# Antibody Fv variants against a helix-turn-helix domain-containing protein

Target, helix-turn-helix domain-containing protein: MGTTNLNISVIDKRMLKQSEAASYTGLPIKHFKTACPVRPVELKQGTLLWDRRDIDLWIDDVKSGLVTDTRETILDRLG

Starting Fv, with heavy (HC) and light (LC) chains each numbered sequentially: VH: QVQLQQSGPRLVRPSQTLSLTCAISGDSVSASDIEWNWIRQSPSRGLEWLGYTGYNGELENDYAVSVKSRITVNPDTSRNQFTLQLNSVTPEDTALYYCARLGGDDTFEYWGQGTLVTVSS VL: QSALTQPASVSGSPGQSITISCTGTSSDIGKLQSVSWYQQHPDKAPKVLLYYDDYRASGVSSRFSGSKSGNTASLTISGLQAEDQADYHCSSYSLELGLVFGGGTKLTVL

Backbone model:
């Protein structure tokens, strides 16, 4: 069986625009805006990007327990 | 440079439909990740969001609960504009109406000039 | 619909700092909702000052700062100037109501 080698290099984006962040969570953007507590990072003036790792942490918190206030936990870590 | 130019009648009788238009230059009404909004302002209620139209893969709309049964916001791609239709108006709908662009940073940076609409017999 | 509560007016002298509060229910301003602030001079459309609680919009002076604690967001203007005399509005995305605004605060610079 002959195969064609297609070498595709995909860079795994860490910093996401709002629409990309919503897509990453599987939420419609309307729901992402009100449901996701992750604060975007302003890498330069006027450019807001969501760190995918912060979204992952949020999702992990949701999966592991509902008694913890995710926003308060995030705020405590930020100081 | 994005600019929003409003048009429409300034006097509407009770029970009629309020219709306003917002023409867009410097951007497209069908631009991805942009929401085209109507916001009104009155002395008694301040700023009040009414609803939007926009494209996020497909046409989307959302409306404020207080007006949801009476409001429609539609894009017009051929004229690069969007409209407000508010049915069955009463004097409580008297206000200064703005169209406004909500960008990907979730801010209203661009506003129309405002249209003062009076609902009166 | 639930309005965000702001004081109707505040005043200050040039050079002072003032703070304008914005309070809502947990569904309006809570741990999940970010707050924006708008400045509005007479006969003009609002102009964005802050978003996501404390990020400044382009061209906005560092004299403007924001914070949020519990269900209350605050706008602080330091080094008050005559040009700061305006109406100030807070806004948030309510979980149940969509976008909501506060009643507005008239700032007078004396």

All structures and effects on binding are computed, not measured.

## LC Y93D

The first candidate swaps Y to D at LC position 93, where the CDR-L3 tyrosine grazes target K33 and T34. Predicted binding is essentially unchanged, and the start remains the running best. The aspartate makes no lasting contact, suggesting that the ring contributes little in this background.

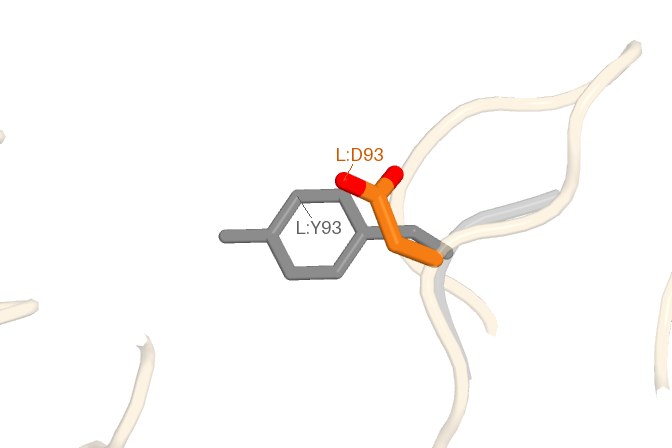
LC Y93D, with the old side chain (gray) overlaid on the new (orange) and no target residue (otherwise blue) near enough to draw. Each close-up shows one of several predicted models, with close polar atoms joined by dashes; the discussion ignores those that don't recur across predictions.

## LC K31W and LC Y52M

This candidate combines K to W at LC position 31 with Y to M at LC position 52. The lysine has no steady partner; the tyrosine lies against target P40, L48 and W50, and its backbone hydrogen-bonds to R39. The pair underperforms in silico and is dropped. No reliable pose emerges, so lost aromatic packing is only a possible cause.

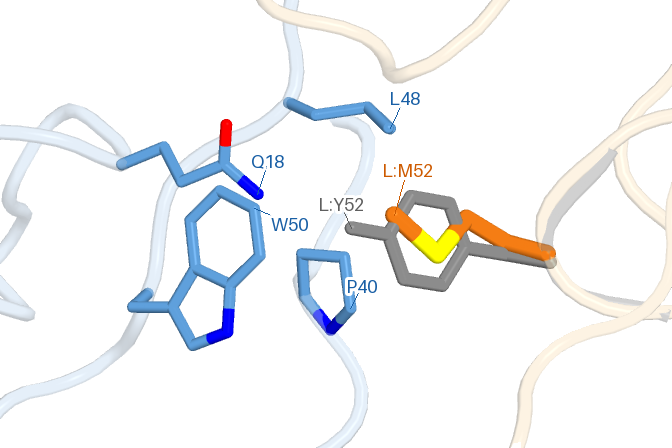
LC Y52M, overlaid on the earlier pose, with target P40, L48 and W50.

## HC D33E

D to E at HC position 33 lengthens a CDR-H1 residue that hydrogen-bonds to target S19. Predicted affinity holds level, and the aspartate stays. Glutamate keeps that bond and adds a salt bridge to target K17, perhaps offset by HC N56 losing contact with target I29.

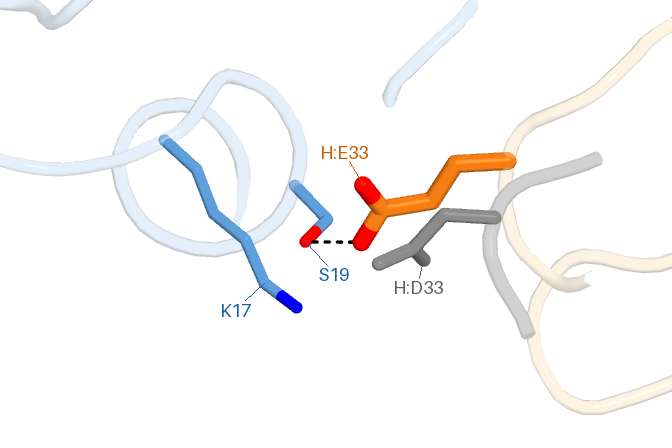
HC D33E beside target K17 and S19.

## LC K31W and LC Y55E

K to W at LC position 31, which lacks steady contacts, accompanies Y to E at LC position 55. This CDR-L2 tyrosine covers target R39, P40, E42 and L48, hydrogen-bonding to R39 and the P40 backbone. Predicted binding is reduced, and neither swap is kept. The pose is uncertain, but glutamate plausibly suits neither acidic E42 nor nonpolar L48.

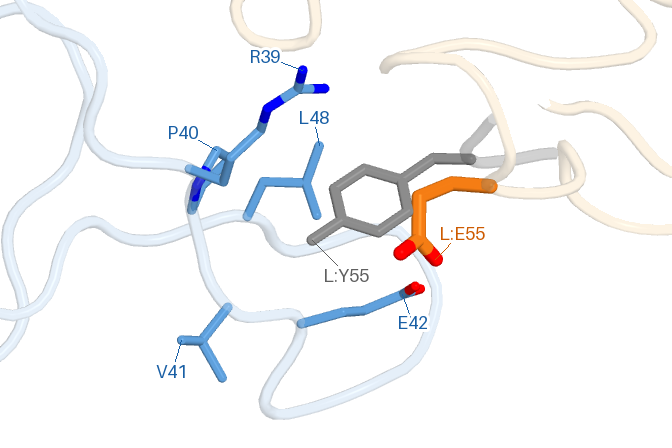
LC Y55E with target R39, P40, E42 and L48.

## HC D105A and LC Y55N

D to A at HC position 105 shortens a residue resting on target L48, while Y to N at LC position 55 removes the ring spanning target R39 to L48. This candidate is less likely to bind, by the model, and is set aside. It cannot be placed confidently, though the missing tyrosine is again a suspect.

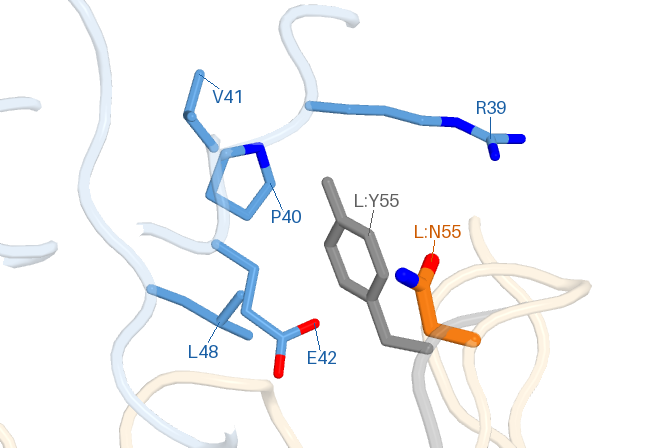
LC Y55N near target R39, P40, E42 and L48.

## LC Q33Y

Q to Y at LC position 33 replaces a CDR-L1 glutamine with no stable target contact. Predicted affinity rises sharply, and this becomes the running best. The tyrosine settles against target R39, while HC D33 gains a salt bridge to target K17. Aromatic rings pair well with arginine's flat, charged end, which may explain the gain.

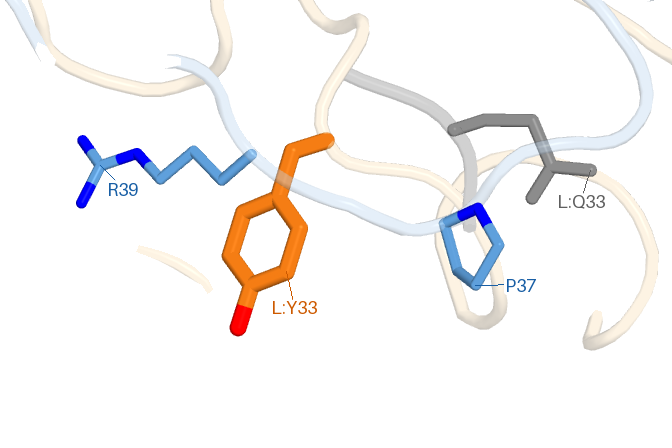
LC Q33Y, with the old binder overlaid on the new pose, beside target P37 and R39.

## HC D106P and LC Y55R

D to P at HC position 106 replaces a salt-bridge partner of target K33. Y to R at LC position 55 replaces the ring on target R39, E42 and L48. The predicted loss is large, and both are discarded. Proline only brushes target L48; arginine keeps the hydrogen bond to the P40 backbone but brings positive charge near R39. Repulsion and the missing salt bridge may both contribute.

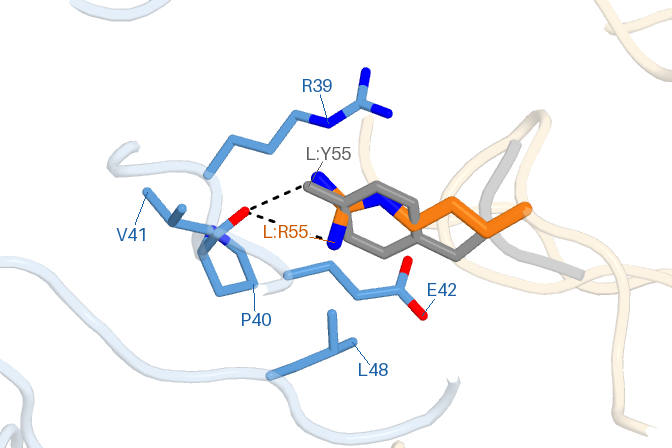
LC Y55R with target R39, P40, E42 and L48.

## HC D106S and LC L95A

Here D to S at HC position 106 joins L to A at LC position 95. The aspartate pairs with target K33, and the leucine touches target T73 and R77. Predicted binding is about the same, so the running best stands. Serine finds no steady partner and alanine only skims target T34, suggesting that the old contacts are dispensable here.

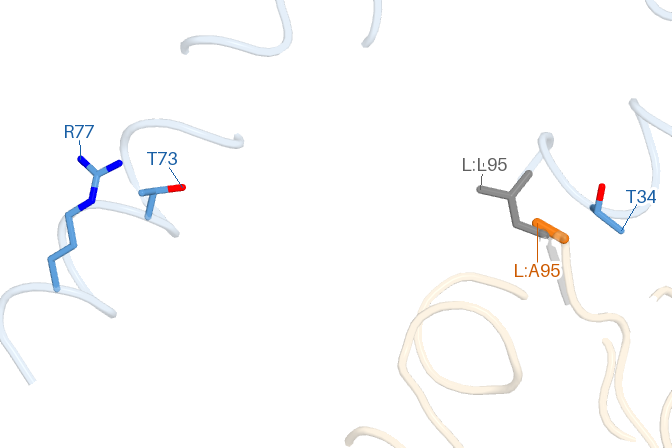
LC L95A with target T34, T73 and R77.

## HC N56Y and LC L95P

N to Y at HC position 56 enlarges a CDR-H2 residue grazing target S19 and I29, and L to P at LC position 95 replaces the leucine on target T73 and R77. The candidate outperforms in silico and becomes the running best. Tyrosine meets target I29, proline meets T34 and R77, and LC Y33 moves from target R39 onto A35, C36 and P37. Better nonpolar packing or a stiffer CDR-L3 could be responsible.

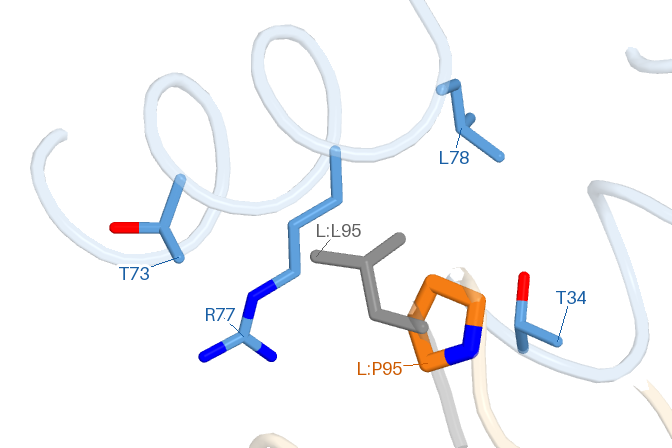
LC L95P near target T34, T73, R77 and L78.

## HC D106S and LC Y33H

D to S at HC position 106 is paired with Y to H at LC position 33. The aspartate now bonds to both Q18 and K33 of the target, and the tyrosine lies along target T34 to P37. Predicted affinity falls, and neither is retained. In a shifted pose, serine scarcely reaches target Q18 and histidine rests on R39. Either the lost charge pair or the smaller ring may matter.

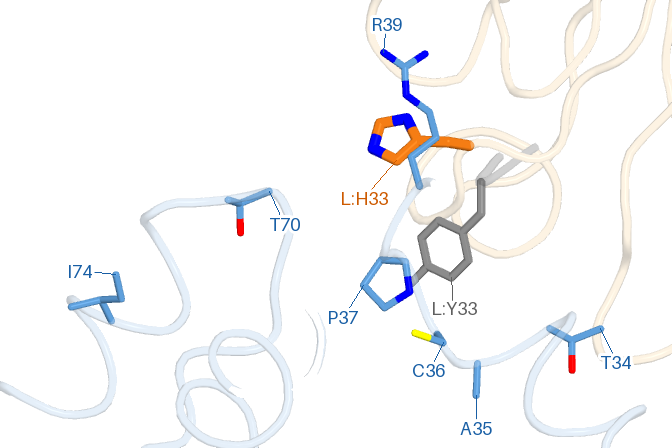
LC Y33H with target T34 to P37 and R39.

## HC D106G

D to G at HC position 106 alone removes the side chain bonded to target Q18 and K33. Predicted binding is reduced, so the aspartate stays. Glycine holds no contact. The earlier tolerance of serine came where the Q18 hydrogen bond was already absent, so losing both bonds, or loosening CDR-H3, may be the cost.

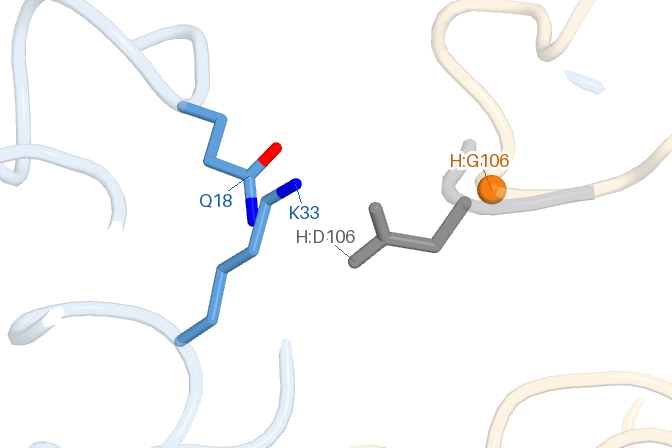
HC D106G beside target Q18 and K33.

## LC Y33Q and LC Y55R

Y to Q at LC position 33 removes the ring along target T34 to P37, and Y to R at LC position 55 removes the one on target R39, E42 and L48. The result is a predicted loss, and both tyrosines stay. The pose moves, glutamine only brushes target K33 and T34, and HC D106 loses its bonds. Arginine gains a salt bridge to target E42 but sits near R39, apparently a poor exchange for aromatic packing.

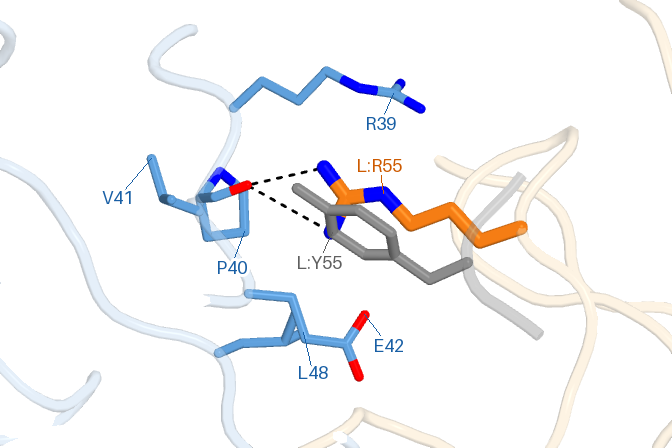
LC Y55R near target R39, P40, E42 and L48.

## LC G30W and LC S58H

This candidate swaps G to W at LC position 30, which has no steady contact, and S to H at LC position 58, which touches target Q45. Predicted affinity hardly moves, and neither is adopted. Tryptophan finds no partner and histidine only grazes Q45, suggesting that both sites are peripheral.

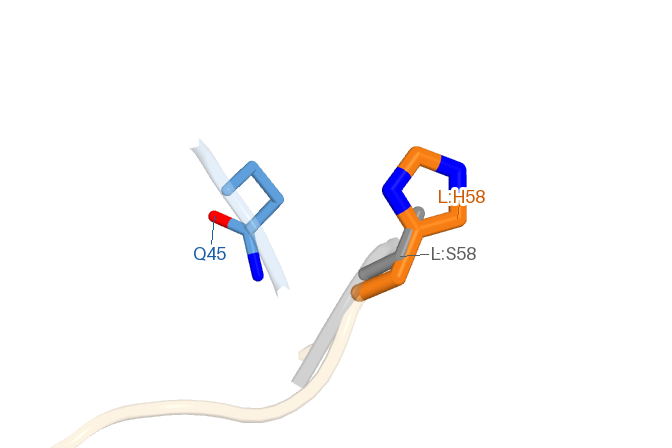
LC S58H beside target Q45.

## HC D105N and LC D53V

D to N at HC position 105 neutralizes a residue against target L48, and D to V at LC position 53 replaces one just reaching target R39. Predicted binding is improved, making this the running best. Asparagine stays on L48, while valine has no lasting contact. LC K31 now engages target A35, as LC Y33 leaves A35 to P37. Removing charge beside a leucine may help, but the swaps are not separated.

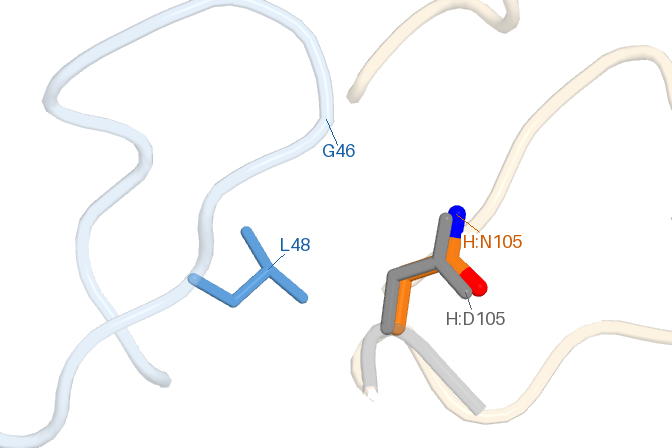
HC D105N with target G46 and L48.

## LC K31A and LC R56K

K to A at LC position 31 trims a residue hydrogen-bonded to the target A35 backbone. R to K at LC position 56 alters one whose own backbone bonds to target Q45. Predicted binding is effectively unchanged, and the running best stands. Alanine merely skims target P37, so the A35 bond seems expendable; lysine preserves the Q45 bond, which needs no particular side chain.

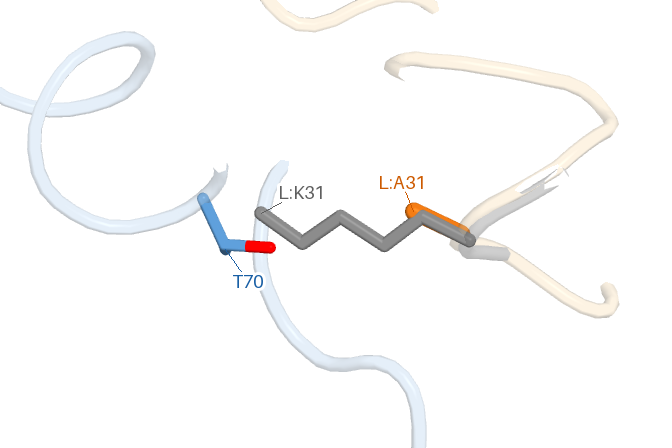
LC K31A, with the old binder overlaid on the new pose, near target T70.

## The overall best and what the predictions favor

The overall best carries HC N56Y and D105N with LC Q33Y, D53V and L95P. It far outperforms the start in silico, with a confidently modelled interface.

Its sequence: VH: QVQLQQSGPRLVRPSQTLSLTCAISGDSVSASDIEWNWIRQSPSRGLEWLGYTGYYGELENDYAVSVKSRITVNPDTSRNQFTLQLNSVTPEDTALYYCARLGGNDTFEYWGQGTLVTVSS VL: QSALTQPASVSGSPGQSITISCTGTSSDIGKLYSVSWYQQHPDKAPKVLLYYVDYRASGVSSRFSGSKSGNTASLTISGLQAEDQADYHCSSYSPELGLVFGGGTKLTVL

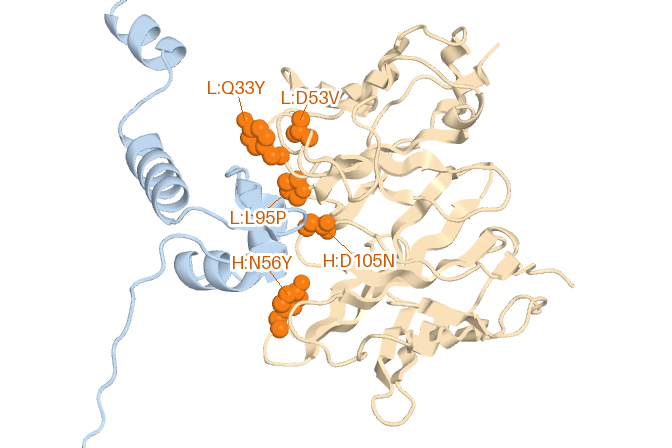
The final complex, with the target pale blue, the binder pale orange and side chains differing from the start as orange spheres.

The predictions favor tyrosines at LC 33, 52 and 55 over the target surface formed by R39, P40, E42, L48 and W50, with the clearest evidence at LC 33. Acidic residues complement the target's basic ones: HC D33 meets K17, HC E35 and D106 meet K33, and LC D54 meets R39. Tyrosine at HC 56 with proline at LC 95, and neutral residues at HC 105 and LC 53, are favored as pairs, without individual credit.

The predictions argue against glycine at HC 106 and against giving up the LC tyrosines. Every candidate with a charged or small polar residue at LC 55 underperforms in silico, although each also carries a second swap.